# Shaping a nanobody against a tellurite resistance protein

A tryptophan sits on a strand of the tellurite resistance protein from Psychromonas, among hydrophobic side chains and charged helix residues. This patch was the site for a nanobody binder, which a script mutated one variant at a time, always working from the best design so far, the baseline. Every structure and every verdict on binding here was computed, not measured.

Target sequence: MQVPQLLQNYAYLFDNGPDAVLDLACGKGQNGLYLQQHKINTIFADINEIHIDNLINQHAIKKEHCWCADFESASSADASTLSKMKLQGIIVFRYLHRPLFQYLKKAIKPGGVIIYETFTEQNKAFGRPHREAFLLKKNELKNIFSDWEIIFYFEGIKQDPDRAIAQIVCRKPNCP

Starting nanobody: EVQLVESGGGLVQAGGSLRLSCVASGIIFSTSAQAWYRQPPGNERDWVATIVAFFTEYADSVKGRFTVSRDNAKNTLYLQMNSLEPEDTATYYCWDENNKIWGQGTLVTVSS

The predicted pose of the binder on its target:
């Protein structure tokens, strides 16, 4: 199973009601498929049409649960569409586009949860990615979500394989 | 060739209803986001409604009166417009986000 331990540990925070969890930049969709196996209503979003087609054709995911989207487009059209959704949660693994954070935070309903894990600058010592645009700075993920309830946070070095990552699980505050 | 064609516009009295259609050719609607926009005479194009996956959202001015839907088997986007007001008079445009393409528009005129 290629599902991250962080997701396995905290997926219980999502419910099996009608509100969706978004697997953002889902790639082949292994994380979102894990959520579906646990009866969590899941939307798979990725820029790569081949990945989306494979989810539909090979994993029998309904087309209504798939979104072929470019969240980094200069028009910001897909990011703006994302911000209108009322999601119970978002999961993000191995993806970083800093302008998207504001849209992610808006897309999640009050009391909803984000699970986020990706590489930090220290990961340059271990392999790819090398570009600073794809690497979190020290405390960056914690600071972005400092106005949310932080349920779990880790930033440091993991082994097997050796990698430098930050991990956060946090809940959007309820606003009156 | 990718193309969006709107239809269903026309003249209707205030309080009436219309159903707009937008048929797509050369693309698959189901994994893209679509929207309806409208351009009142002499004004800018305003957002009306968006559909993506199974989510819909509406501009405040139309919420409760308009319903966006789509039939993925027919590659068709719909806008059901009820309780029409003269302020709803506009050319209505279909938009597909993945292909970044507009339809030609269909004119809706609501008389008082």

Residues are numbered sequentially along each chain, not by an antibody scheme. CDR1, CDR2 and CDR3 are the nanobody's binding loops.

## 1. V52->P

The binder's V52, in CDR2, rested against that tryptophan, W67, and the target's T81 and M85. With V52->P, predicted binding came out weaker than for the baseline, so valine stayed. The variant could not be placed reliably on the target. Proline restricts the backbone and lacks an amide hydrogen, so it may have distorted the loop.

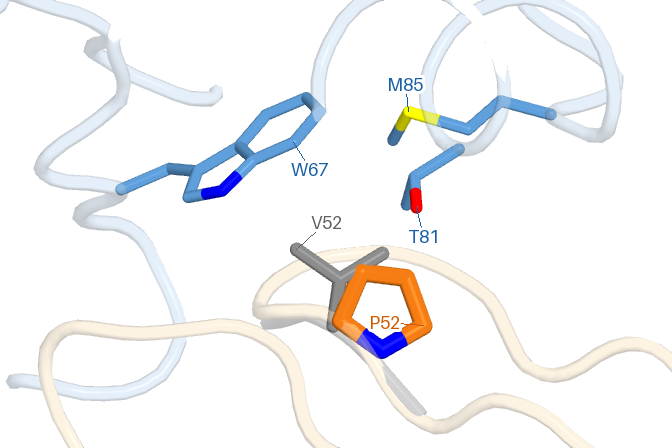
V52->P laid onto the baseline's pose near target W67, T81 and M85, with the old side chain gray, the new one orange and target residues blue. In every panel, a dashed line is a polar contact in that particular model; the text counts only contacts that most of the models share.

## 2. T50->P and F55->L

In CDR2, T50 only grazed the target's T81 and K84, while F55 lay against its hydrophobic A20, I43, M85 and L87. Adding T50->P and F55->L was expected to weaken binding, and neither was kept. No dependable pose emerged. Backbone strain from proline or poorer filling by leucine could have been responsible.

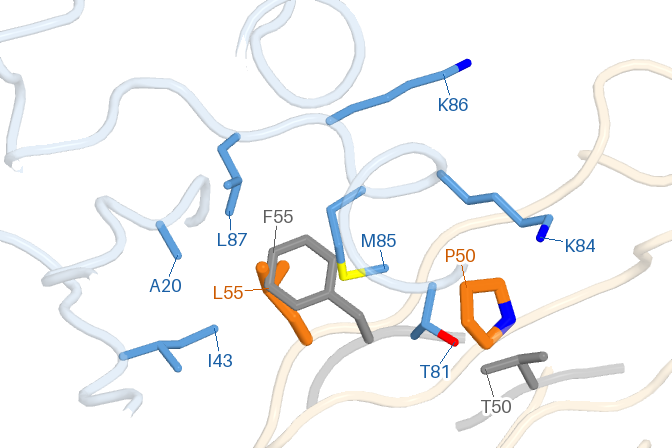
F55->L and T50->P, with target A20, I43, T81, K84, M85 and L87.

## 3. A53->G

The methyl group of A53, also in CDR2, touched the target's I43. With A53->G present, the binder's modelled hold loosened, and the mutation was dropped. The binding geometry was uncertain, but glycine plausibly removed a useful hydrophobic contact and made the loop floppier.

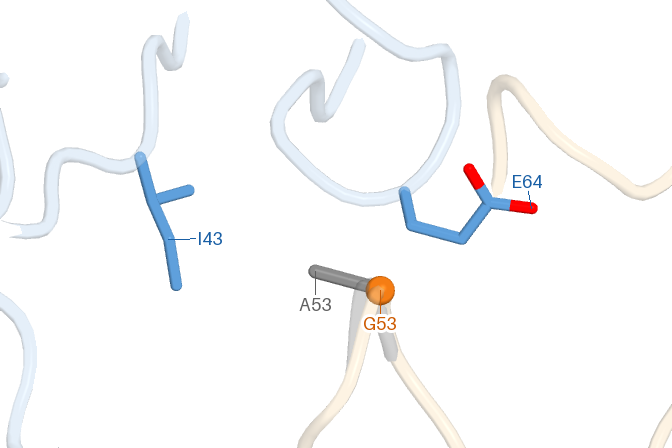
A53->G overlaid on the baseline's pose, beside target I43 and E64.

## 4. F54->W and F55->A

CDR2's F54 contacted the target's A20, N41, I43 and H65, sharing A20 and I43 with its neighbor F55. When F54->W and F55->A were tried, binding dropped, per the model, so both phenylalanines remained. There was no trustworthy structure to inspect. Tryptophan may have been too bulky, or alanine too small to cover the patch.

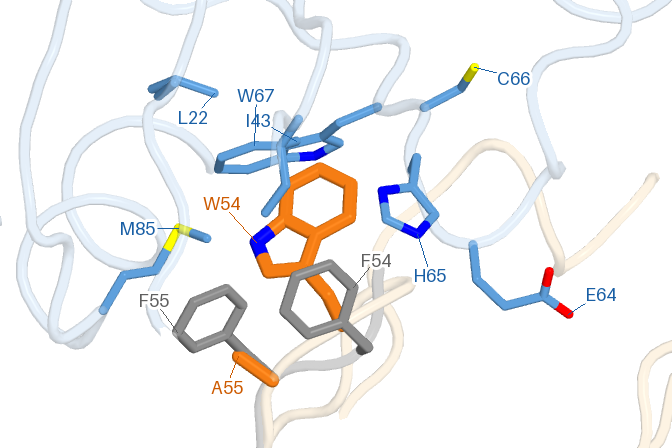
F54->W and F55->A on the baseline's pose, with target I43, H65, W67 and M85.

## 5. T50->E

This variant put an acid at the binder's T50, which sat just within reach of the target's T81 and K84. T50->E registered a loss in predicted affinity and was discarded. The nearby lysine might have offered a salt bridge, but no convincing complex formed in the model. Perhaps this position had little room for a longer side chain.

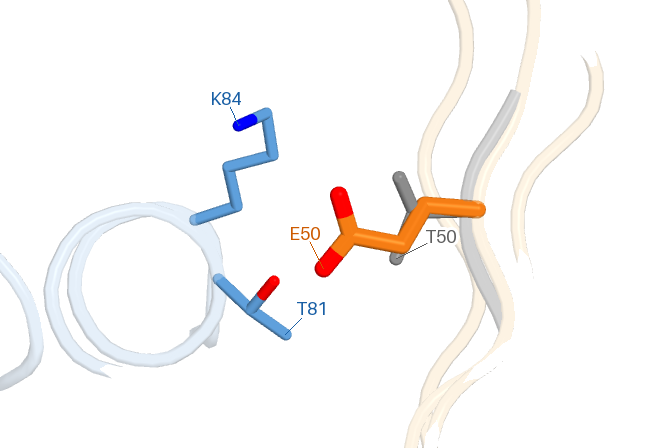
T50->E superimposed on the baseline's pose, near target T81 and K84.

## 6. E97->N

In CDR3, E97 touched the target's A77 and hydrogen-bonded to T81, with the target's acidic D78 close by. With E97->N, computed binding came out stronger, and this variant became the baseline.

N97 hydrogen-bonded to the target's S76, D78 and the backbone of A77. Elsewhere, binder K100 met target S75, while binder V52 left T81. The neutral amide probably helped by turning a repulsion between like charges into a hydrogen bond.

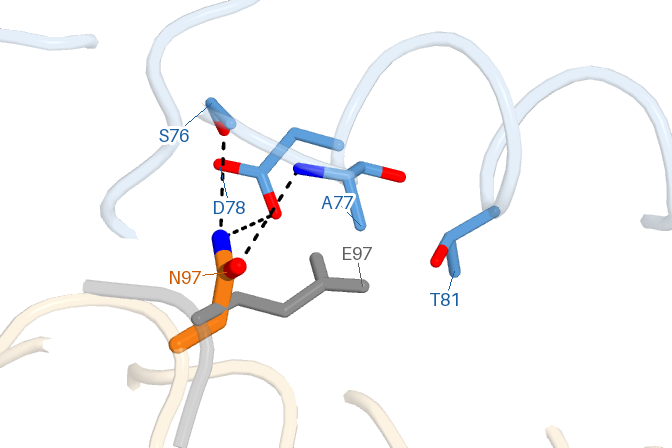
E97->N among target S76, A77, D78 and T81.

## 7. N98->F

Next along CDR3, N98 made a hydrogen bond to the backbone of the target's C68. Adding N98->F was predicted to make binding far tighter, and it was carried forward.

The ring lay across the target's I47, E49, C68, A69 and D70. Among other shifts, binder E57 gained a salt bridge with target K86, and binder N97 lost its bond to S76. Burying this broad surface was apparently worth much more than the asparagine's hydrogen bond.

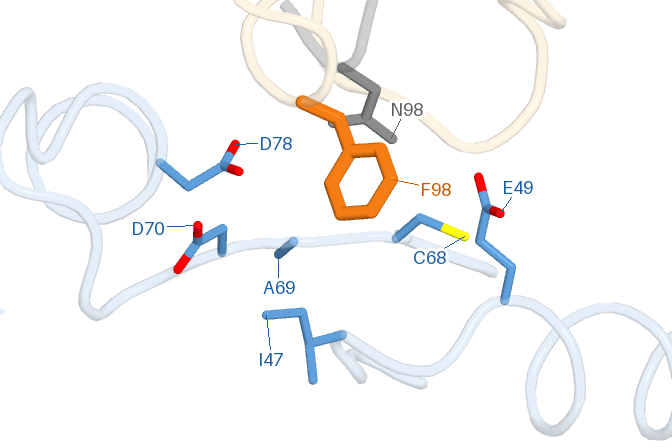
N98->F with target I47, E49, C68, A69 and D70.

## 8. F54->L and N97->Y

The binder's F54 now touched target A20, N41, I43, E64 and H65, with a backbone hydrogen bond to E64. Its N97 bonded to target A77, D78 and T81. With F54->L and N97->Y present, the predicted hold loosened sharply, and the baseline stood. The model found no reliable placement. Losing either the ring's packing or the amide's hydrogen bonds could have explained the drop.

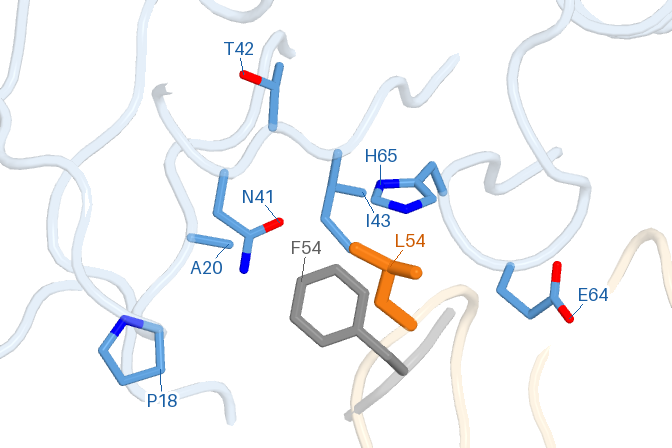
F54->L near target A20, N41, I43, E64 and H65.

## 9. V52->L

In the baseline, the binder's V52 leaned on target W67 and T81. When V52->L was tried, modelled binding fell steeply, so valine again stayed.

L52 kept only W67. Binder A53 lost target I43, and binder F54 moved from A20 toward W67 and M85. The longer side chain seems to have displaced CDR2. Together with the proline result, this suggested that the loop depended on valine's compact, branched shape.

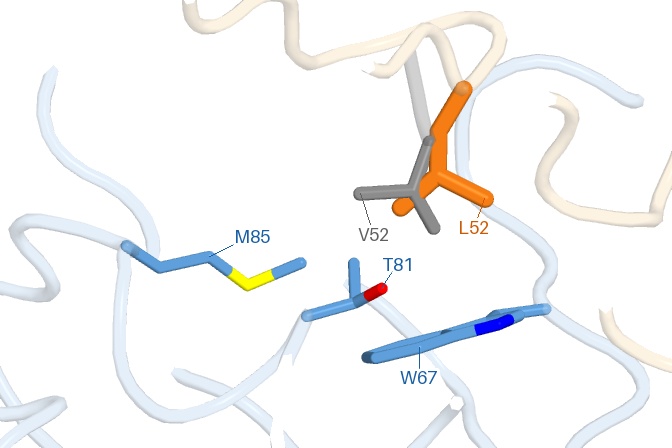
V52->L beside target W67, T81 and M85.

## 10. S30->G, A53->V and E57->D

CDR1's S30 touched target K63. In CDR2, A53 touched target I43, while E57 lay against K84 and paired with K86. The variant combining S30->G, A53->V and E57->D showed essentially no change in predicted affinity and was not adopted.

V53 added contacts with target E64 and H65, D57 formed a salt bridge with K84, and G30 only skimmed K63 and C66. Binder W47, V52 and F54 each gave up some contact, so gains and losses may have cancelled.

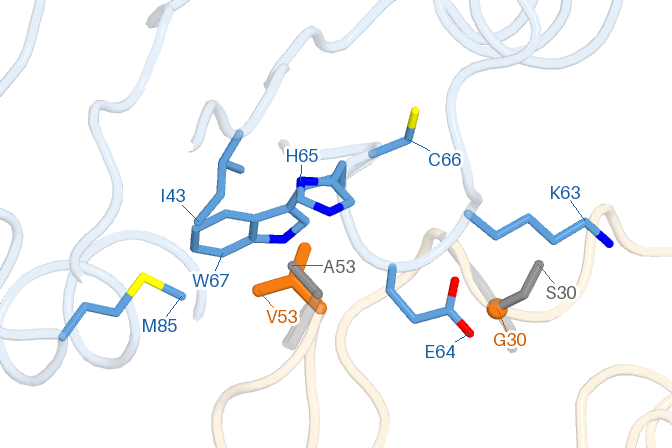
A53->V and S30->G, with target I43, K63, E64, H65 and C66.

## 11. S32->H, A33->L and A53->V

In CDR1, S32 scarcely reached target C68, and A33 brushed W67, D78 and T81. CDR2's A53 still sat on target I43. With S32->H, A33->L and A53->V, predicted binding came out stronger, and all three entered the baseline.

L33 settled against the target's A77 and T81, and V53 against I43, E64, H65 and W67. H32 made only glancing contact with E49 and C68. The larger hydrophobic side chains probably filled spare space, although no single mutation could be credited.

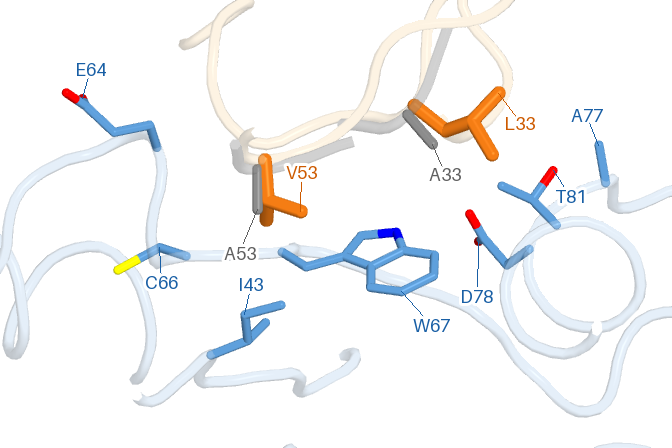
A53->V and A33->L, with target I43, E64, W67, A77 and T81.

## 12. T31->V and F54->L

CDR1's T31 contacted target I52 and C66 and bonded to C68, backbone to backbone. CDR2's F54 covered target A20, I43 and H65. Adding T31->V and F54->L was expected to make little difference to binding, and the baseline was retained.

V31 preserved the backbone bond and added packing against K63 and C68, while L54 touched only E64. One may have offset the other. Leucine's acceptability here cast suspicion on N97->Y in variant 8, though the backgrounds differed.

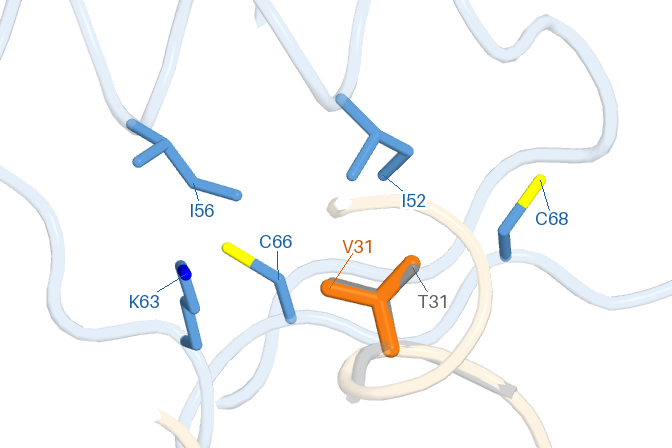
T31->V among target I52, I56, K63, C66 and C68.

## 13. F98->Y

The binder's F98 spanned target I47, E49, C68 and A69. With F98->Y in place, the computed grip held about steady, so phenylalanine stayed. Tyrosine hydrogen-bonded to the backbone of I47 and still lay against E49 and C68. The new bond may merely have repaid the lost packing and the cost of stripping water from the hydroxyl.

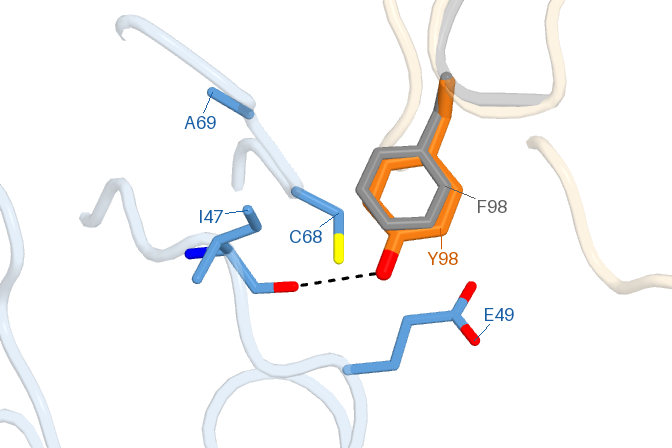
F98->Y with target I47, E49, C68 and A69.

## 14. S30->G and N99->K

CDR1's S30 rested on target K63, while CDR3's N99 had no lasting partner. When S30->G and N99->K were tried, binding rose, per the model, and both were kept.

K99 formed a salt bridge with target E49. G30 hardly touched the target, but its neighbor F29 gained a backbone hydrogen bond to K63. That bond had also appeared in variant 10 without a net gain, making the charge pair the likelier cause, though it was never tested alone.

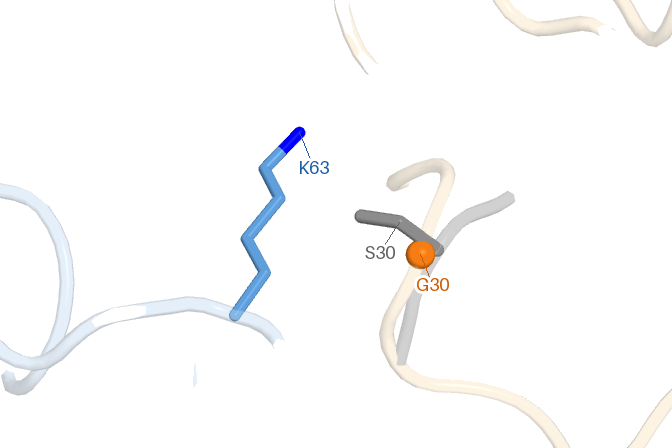
S30->G next to target K63.

## 15. L33->Y and T50->I

The binder's L33 pressed against target A77 and T81, and its T50 lightly touched T81. The variant with L33->Y and T50->I showed a large loss in predicted affinity and was set aside.

Y33 kept the same partners, and I50 had no persistent contact. Binder H32 lost a hydrogen bond to target E49, and binder V53 lost H65. These modest shifts did not clearly explain so large a drop.

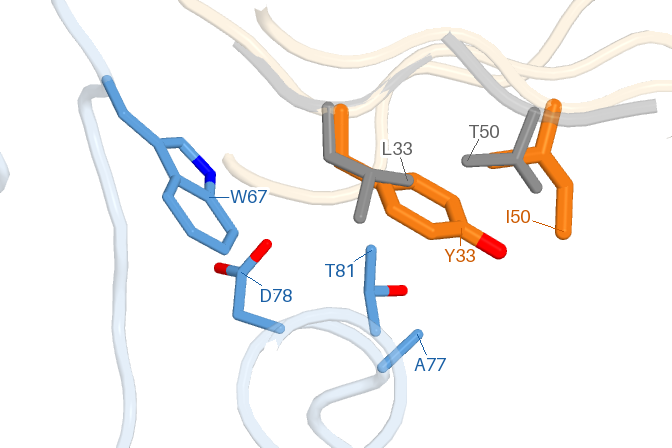
L33->Y and T50->I near target W67, A77, D78 and T81.

## The resulting design

The best design was variant 14, carrying S30->G, S32->H, A33->L, A53->V, E97->N, N98->F and N99->K. Its interface was modelled with confidence, and its predicted binding was far better than the starting nanobody's.

Final sequence: EVQLVESGGGLVQAGGSLRLSCVASGIIFGTHLQAWYRQPPGNERDWVATIVVFFTEYADSVKGRFTVSRDNAKNTLYLQMNSLEPEDTATYYCWDNFKKIWGQGTLVTVSS

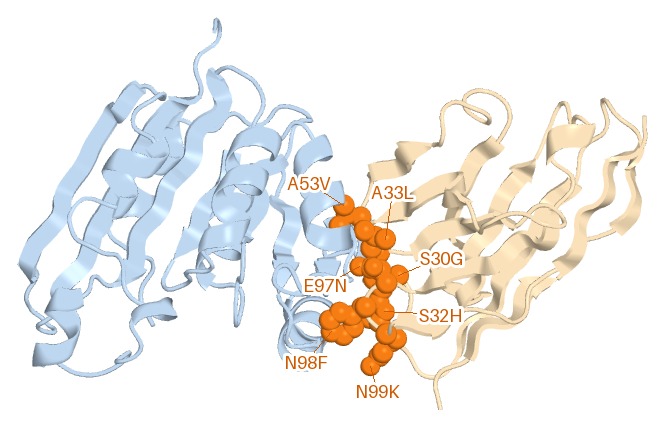
The whole final complex, with the target pale blue, the binder pale orange and side chains that differ from the start as orange spheres.

## What this target wants

The predictions favored a hydrophobic CDR2 over the target's A20, I43, W67 and M85. That meant valine at binder position 52, alanine or valine at 53, and phenylalanines at 54 and 55, although leucine at 54 was tolerated alongside T31->V. In CDR1, the favored design used the backbone of position 31 to bond with target C68, and leucine at 33 to cover A77 and T81.

The clearest preferences lay in CDR3: a neutral hydrogen-bonding side chain at 97 beside target D78, and an aromatic ring at 98 over I47, E49 and C68. A positive charge at 99, facing E49, probably helped too.

The predictions disfavored an acid at binder position 97, proline or leucine at 52, and glycine at 53. Every variant that replaced the binder's T50 or F55 also fared worse, though only T50->E was tested on its own.